# Side-chain changes in a minibinder against ribonuclease P protein

The target is the ribonuclease P protein component from Piscirickettsia.

Target sequence: MPAKFSRSLRLLDARDFGLVFKNQRRISVRGFSLYHAASTNNLVVTSRLGLAVSKKHAKRAVSRNLIKRLIRESFRQQSDQLPNIDCVVVTRPGVINLSRCELHQAIKLLFERLRSLQLT

Starting binder sequence: QSLVDRLLDKYREIMKENIKNGNYETARNYIREIYREYGFSISLLYELLAKLAQMMQEGEADEEDGDLMEVFFEVAKELQAAEEAEEAENQ

Co-folded model of the target and the binder:
Amino acid sequence: MPAKFSRSLRLLDARDFGLVFKNQRRISVRGFSLYHAASTNNLVVTSRLGLAVSKKHAKRAVSRNLIKRLIRESFRQQSDQLPNIDCVVVTRPGVINLSRCELHQAIKLLFERLRSLQLT
Amino acid sequence: QSLVDRLLDKYREIMKENIKNGNYETARNYIREIYREYGFSISLLYELLAKLAQMMQEGEADEEDGDLMEVFFEVAKELQAAEEAEEAENQ
Repeated sequence: MPAKFSRSLRLLDARDFGLVFKNQRRISVRGFSLYHAASTNNLVVTSRLGLAVSKKHAKRAVSRNLIKRLIRESFRQQSDQLPNIDCVVVTRPGVINLSRCELHQAIKLLFERLRSLQLT
Repeated sequence: QSLVDRLLDKYREIMKENIKNGNYETARNYIREIYREYGFSISLLYELLAKLAQMMQEGEADEEDGDLMEVFFEVAKELQAAEEAEEAENQ
């Protein structure tokens, strides 16, 4: 069965976005930054993901949709290892210059680094 | 209509136009104006930034909204650090 990216994994509330950014904790790799904070939603014990894929960094909708899909897939594979964390992934200048393989590796590294922070 | 919505209605396009023209300091000054005019509220600045990010997630944002979000973040961090430094001096 293919795993779903359920609504419970999506950061929807602007207030929760603001709390993530206000926390000011950031992981950066080539093409992406990941902002994160402990979730204030005690009704869900899983991590949530927000996406800010800029049209400036990826002008074509096809490119933005690919980037969003790759981020969501990587997050879904690791979400049960990141309990109670809200995160927002934003694109950085030059993201369109990454190959699909490079995009995959950069995104994987973001979530691996996030998981490592939770172990310390 | 929320305060965040009214502030974006008032400031978003003028700030984006200044960013497009390279006038980043002018855009930063509009953000500092919001901060001063609305009670020196760091939380409000992060709410505005977050609304831009939400619009990007929903496909409602254009190219300059991403730049504006980054400028909001820079200014909010600057002001937050200044407040924290002031608090440290008062201990």

All structures and binding outcomes here are computed predictions, not laboratory measurements.

## Round 1: Gln54 to Leu

Q: Gln54, in the binder's third helix, hydrogen-bonds to the backbone of target Leu12 and rests on Ala14. Would changing it to Leu be expected to raise or lower binding?

A: Raise it, most likely, and by a lot. Leucine contacts target Leu12, Ala14 and Phe17, suggesting that covering this nonpolar patch is worth more than the hydrogen bond. This variant becomes the running best.

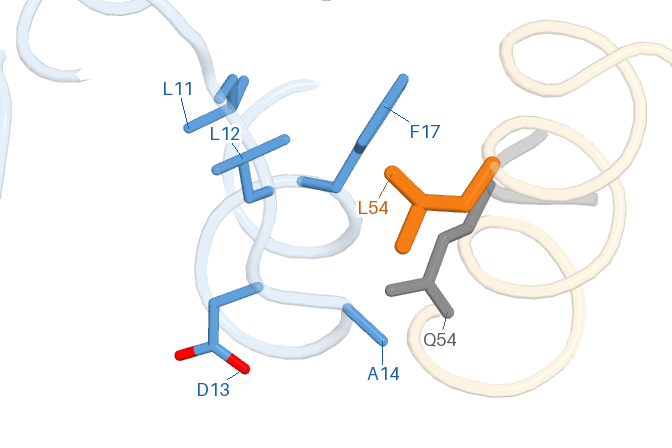
Gln54 to Leu near target Leu12, Ala14 and Phe17, with the old side chain gray, the new one orange and target residues blue. The close-ups each come from a single predicted structure, whose polar contacts are dashed; the text goes by what most predictions agree on, which may be fewer bonds.

## Round 2: Ser43 to Gln and Ala50 to Trp

Q: Binder Ser43 hydrogen-bonds to target Lys22, and binder Ala50 sits against target Ala14 and Phe17. What is the expected outcome of Ser43 to Gln with Ala50 to Trp?

A: Binding is likely much impaired, and no reliable complex emerges. Tryptophan may be too large for alanine's space, though either change could be responsible. Neither is kept.

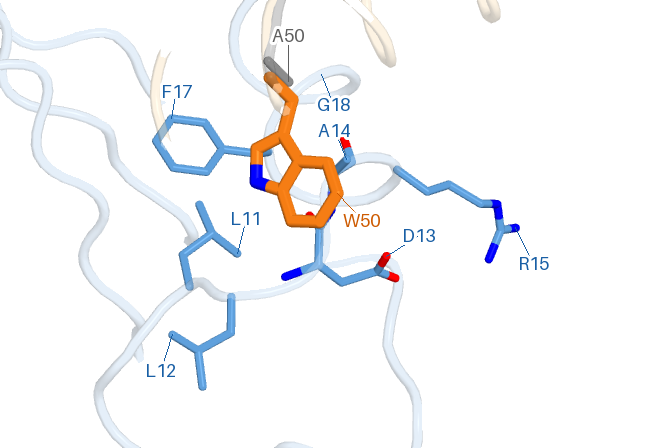
Ala50 to Trp, overlaid on the earlier design's pose, near target Ala14, Phe17 and Gly18.

## Round 3: Leu49 to Val

Q: Binder Leu49 leans on target Phe21. Does Leu49 to Val reduce predicted affinity?

A: Yes, predicted affinity decreases, so leucine stays. Valine still reaches Phe21, but binder Glu47, Gln57 and Gln80 each lose a contact while others form. The shorter side chain may shift how this design sits.

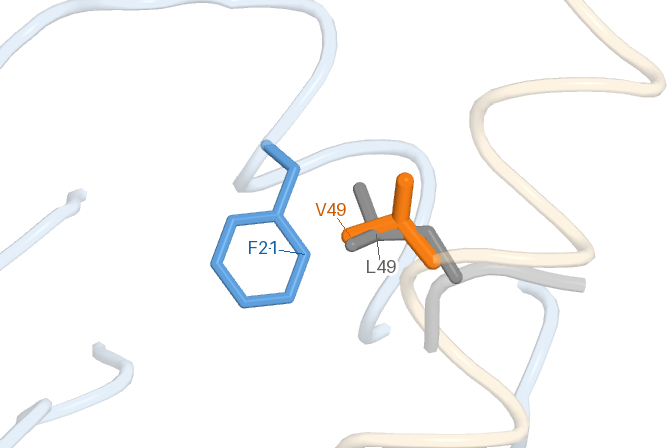
Leu49 to Val beside target Phe21.

## Round 4: Met69 to Phe

Q: Met69, in the binder's fourth helix, touches target Ala52. Is Met69 to Phe good or bad for modelled binding?

A: Good, by prediction, and the change joins the running best. The ring meets target Phe21, while binder Asp67 and Glu70 settle against target Lys56. The gain may owe more to how the helix sits without methionine than to the ring itself.

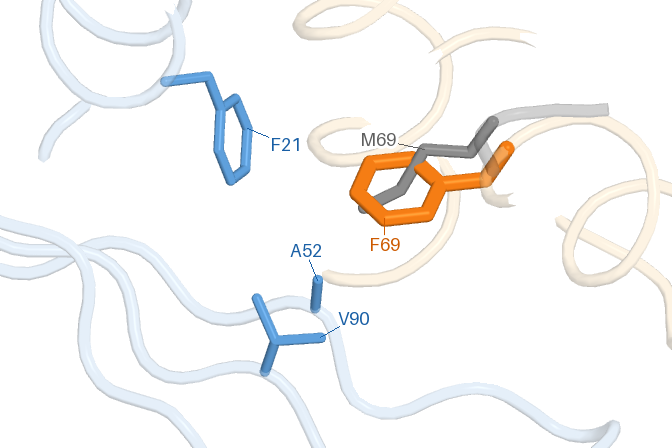
Met69 to Phe among target Phe21, Ala52 and Val90.

## Round 5: Tyr46 to Gln

Q: Binder Tyr46 covers target Gly18, Phe21 and Lys22 and hydrogen-bonds to Gln24. True or false: Tyr46 to Gln would outperform the running best?

A: False, it is predicted to fall far short, with no dependable binding arrangement. Glutamine can hydrogen-bond but probably cannot replace the ring's broad surface. Tyrosine stays.

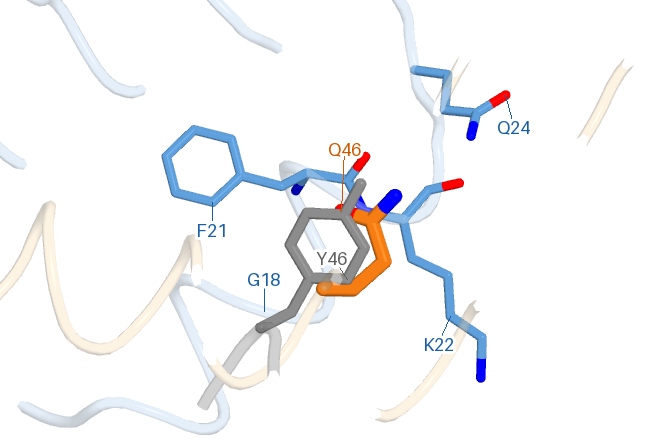
Tyr46 to Gln near target Gly18, Phe21, Lys22 and Gln24.

## Round 6: Gln57 to Tyr

Q: Binder Gln57 hydrogen-bonds to the backbone of target Leu11 and Leu51. Can you tell whether Gln57 to Tyr compromises predicted binding?

A: Yes, modelled binding is severely compromised, and the change is dropped. Tyrosine hydrogen-bonds to target Arg10 and Arg72 instead. Bonds to these flexible side chains seem a poor substitute for an amide fitted to the target's backbone.

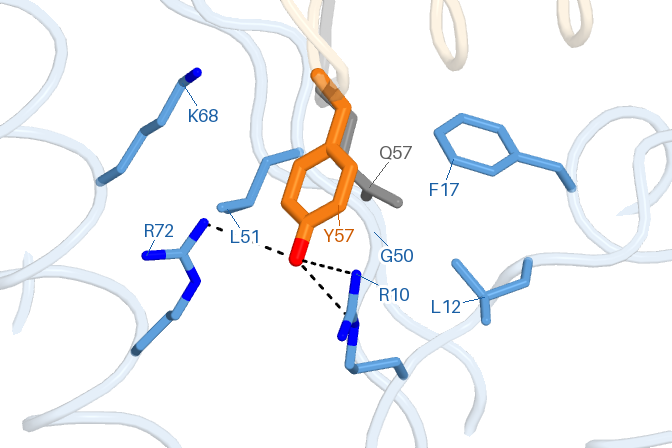
Gln57 to Tyr near target Arg10, Leu51, Lys68 and Arg72.

## Round 7: Leu49 to Val

Q: With Phe69 now in the binder, its Leu49 still touches target Phe21. Would Leu49 to Val be expected to raise or lower binding here?

A: Neither; it would likely leave binding about unchanged, and it is not adopted. Valine keeps the Phe21 contact, and the contacts lost in round 3 are spared. The cost of a change apparently depends on its neighbors.

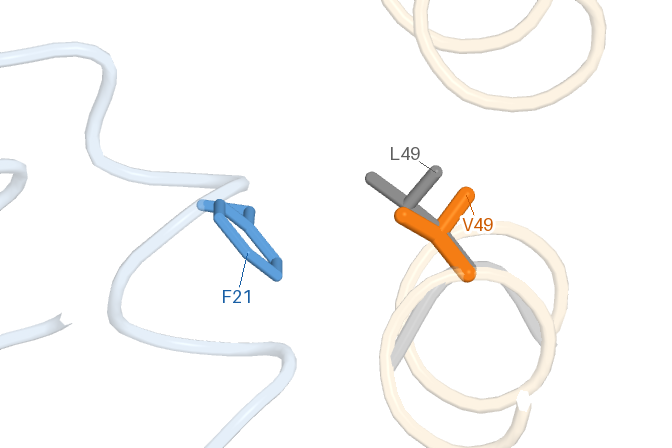
Leu49 to Val next to target Phe21.

## Round 8: Gln80 to His

Q: Binder Gln80 hydrogen-bonds to target Gln24 and the backbone of Lys22. What outcome would you expect from Gln80 to His?

A: Binding is likely comparable, so glutamine remains. Histidine keeps a bond to Gln24 and lies against Lys22, which seems an even trade.

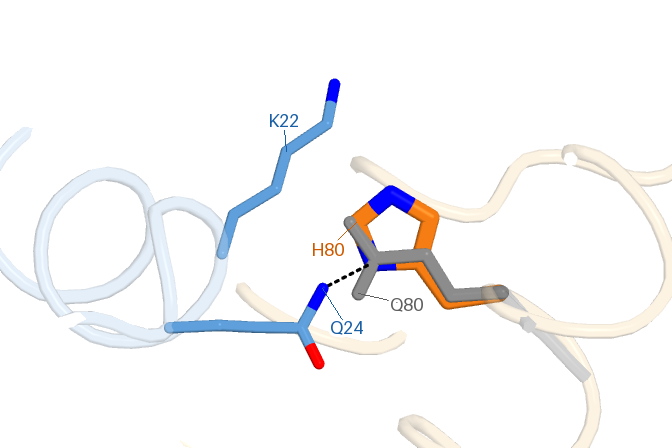
Gln80 to His beside target Lys22 and Gln24.

## Round 9: Phe69 to Tyr and Glu70 to Trp

Q: Binder Phe69 touches target Phe21, while binder Glu70 forms a salt bridge with target Lys56 and a hydrogen bond with His57. Does Phe69 to Tyr with Glu70 to Trp reduce computed affinity?

A: Yes, predicted affinity falls sharply, and the binder cannot be placed reliably. Lost charge pairing and added bulk are both plausible causes. The pair is discarded.

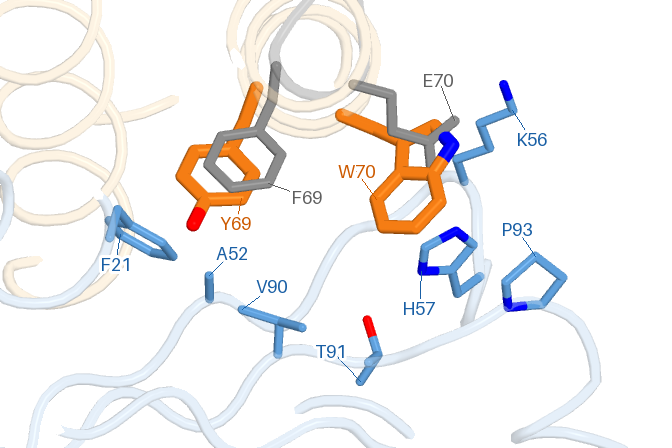
Phe69 to Tyr and Glu70 to Trp near target Phe21, Lys56 and His57.

## Round 10: Tyr46 to Ser and Gln80 to Ser

Q: Binder Tyr46 and Gln80 both engage target Lys22 and Gln24, and the tyrosine also covers Gly18 and Phe21. Is changing both to Ser good or bad for predicted binding?

A: Very bad, as computed, with no trustworthy complex, so neither is kept. Serine is probably too short to reach these partners. Round 5 suggests that losing the tyrosine could be enough.

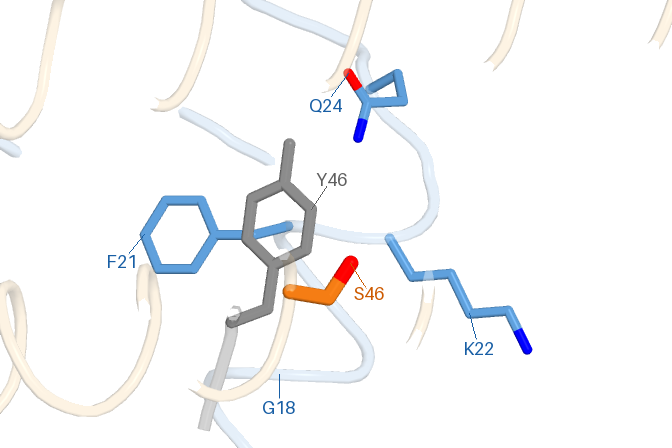
Tyr46 to Ser near target Gly18, Phe21, Lys22 and Gln24.

## Round 11: Leu48 to Met

Q: Binder Leu48 makes no consistent contact with the target. True or false: Leu48 to Met would outperform the running best?

A: False, the two are predicted to tie, and leucine stays. Methionine finds no lasting partner on the target either, which probably explains why this mild swap matters little.

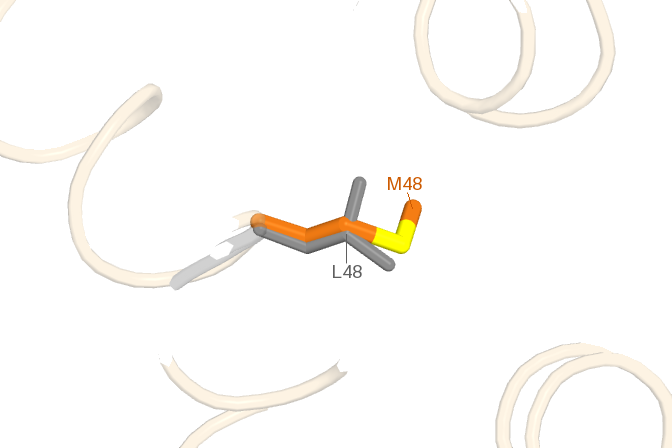
Leu48 to Met, with no target residue near enough to show.

## Round 12: Phe69 to Ala

Q: Binder Phe69 rests on target Phe21. Would you say Phe69 to Ala compromises modelled binding?

A: No, predicted binding is about intact, though the running best keeps Phe69. Alanine has no stable target contact, so the ring appears dispensable. The gain in round 4 may have come largely from removing methionine.

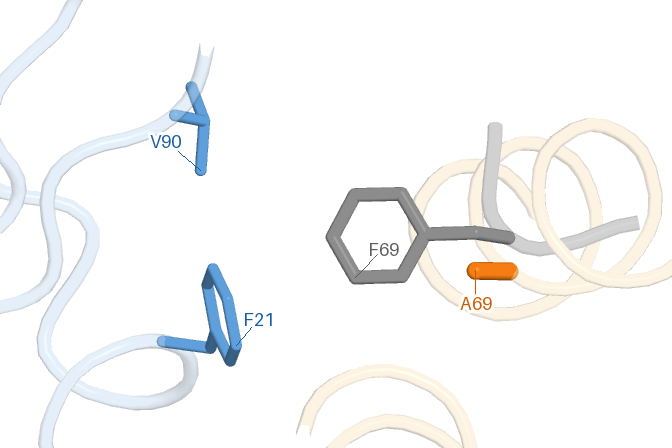
Phe69 to Ala near target Phe21 and Val90.

## Round 13: Leu54 to Phe

Q: Binder Leu54 nestles against target Leu12, Ala14 and Phe17. Would Leu54 to Phe be predicted to raise or lower binding?

A: Lower it, most likely, and steeply, so leucine is retained. The ring keeps those partners and adds target Asp13, but the backbones of binder Met56 and Gln57 lose their hydrogen bonds to target Lys68. The extra bulk may nudge the helix out of place.

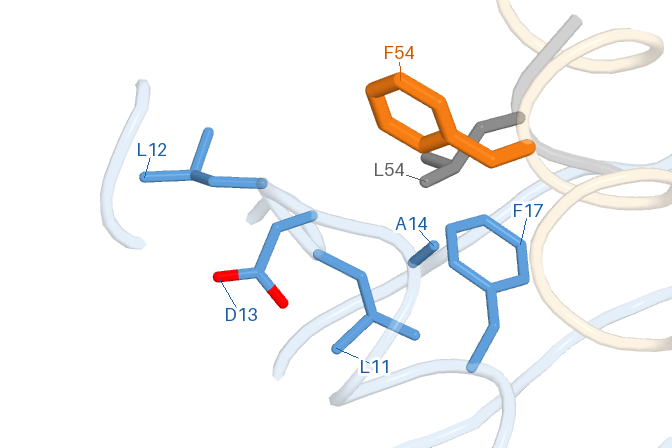
Leu54 to Phe near target Leu12, Asp13, Ala14 and Phe17.

## Round 14: Glu70 to Asn

Q: Binder Glu70 pairs with target Lys56 and hydrogen-bonds to His57. What is the expected outcome of Glu70 to Asn?

A: Binding is likely impaired, and glutamate stays. Asparagine holds neither partner, presumably because it lacks both the reach and the negative charge.

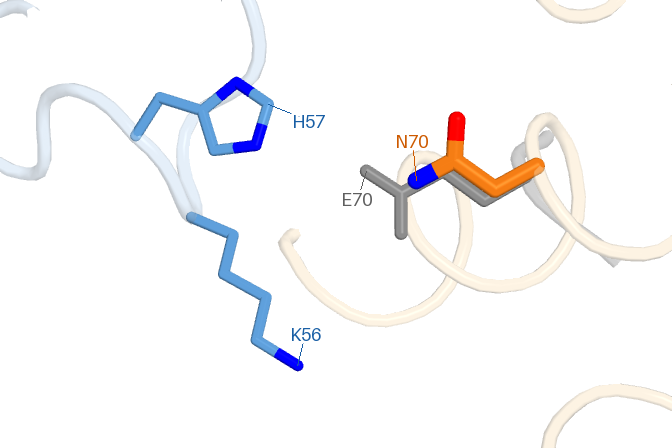
Glu70 to Asn near target Lys56 and His57.

## Round 15: Phe69 to Trp and Phe73 to Tyr

Q: Binder Phe69 and Phe73 both contact target Phe21, and the latter also meets target Tyr35. Does Phe69 to Trp with Phe73 to Tyr reduce predicted affinity?

A: Yes, computed affinity drops greatly, and both changes are set aside. Trp69 reaches target Phe21 and Tyr35, while Tyr73 retains only Tyr35. The larger side chains may crowd each other, though their separate effects are unknown.

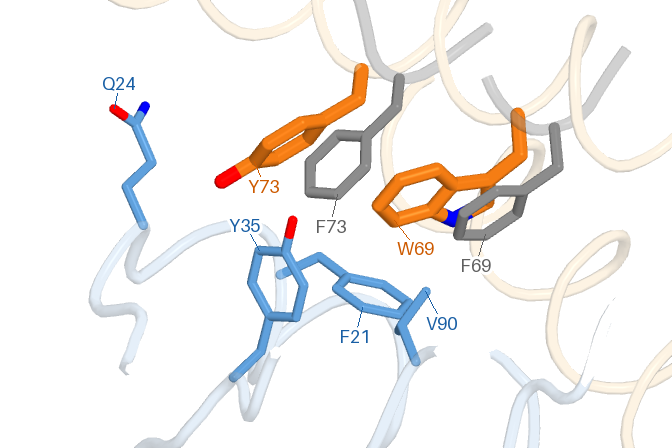
Phe69 to Trp and Phe73 to Tyr near target Phe21 and Tyr35.

## Round 16: Glu70 to Tyr and Lys77 to Asn

Q: Binder Glu70 engages target Lys56 and His57, and binder Lys77 lies along target Gln24. Is Glu70 to Tyr with Lys77 to Asn good or bad for computed binding?

A: Bad, by a wide predicted margin, so neither carries forward. Tyr70 touches target His57 and hydrogen-bonds to the backbone of Thr91, while Asn77 bonds to target Gln24. Losing the salt bridge probably contributes, as round 14 suggests, but either change could add to the damage.

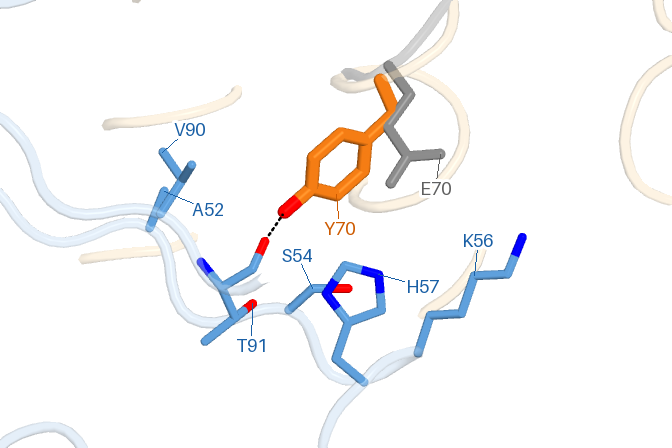
Glu70 to Tyr near target Lys56, His57 and Thr91.

## Round 17: Leu49 to Val and Ala50 to Gly

Q: Binder Leu49 touches target Phe21, and binder Ala50 meets target Ala14 and Phe17. True or false: Leu49 to Val with Ala50 to Gly would outperform the running best?

A: True, it is predicted to bind better, and both changes are kept. Valine stays on Phe21, while glycine only grazes target Ala14, Phe17, Gly18 and Phe21. Valine alone is neutral in round 7, so glycine probably supplies the gain, at least beside valine. Removing a methyl group may ease a tight fit, though the contacts do not settle this.

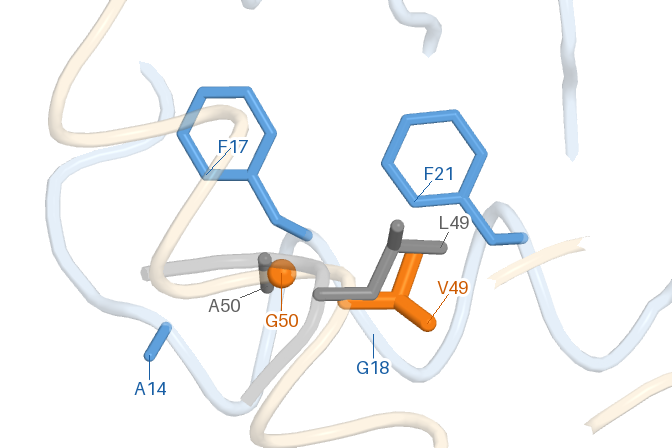
Leu49 to Val and Ala50 to Gly near target Ala14, Phe17, Gly18 and Phe21.

## What this target wants from a binder

The overall best design combines Leu49 to Val, Ala50 to Gly, Gln54 to Leu and Met69 to Phe, and is predicted to bind far better than the start.

Final binder sequence: QSLVDRLLDKYREIMKENIKNGNYETARNYIREIYREYGFSISLLYELVGKLALMMQEGEADEEDGDLFEVFFEVAKELQAAEEAEEAENQ

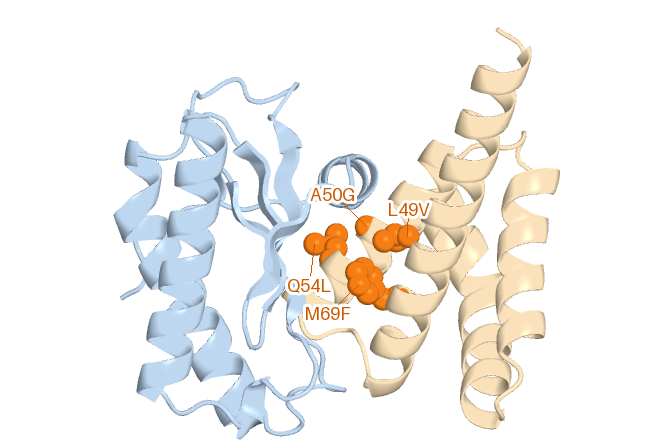
The final complex, with the target pale blue, the binder pale orange and side chains that differ from the start as orange spheres.

On the binder's third helix, the predictions favor a close fit to the nonpolar surface around target Phe17 and Phe21. That means tyrosine's broad ring at 46, an aliphatic side chain at 49, a tiny residue at 50 and a medium-sized nonpolar one, leucine, at 54. Glutamine at 57 adds hydrogen bonds to the target's backbone.

On the fourth helix, they favor glutamate at 70, facing target Lys56. Position 69 accepts phenylalanine or alanine, and 80 accepts glutamine or histidine. Binder Phe73 spans target Phe21 and Tyr35, though it is never changed alone.

The predictions argue against smaller polar residues at 46, aromatic rings at 54 or 57 and loss of the charge at 70. Paired changes also suggest avoiding extra bulk at 50, 69 and 73.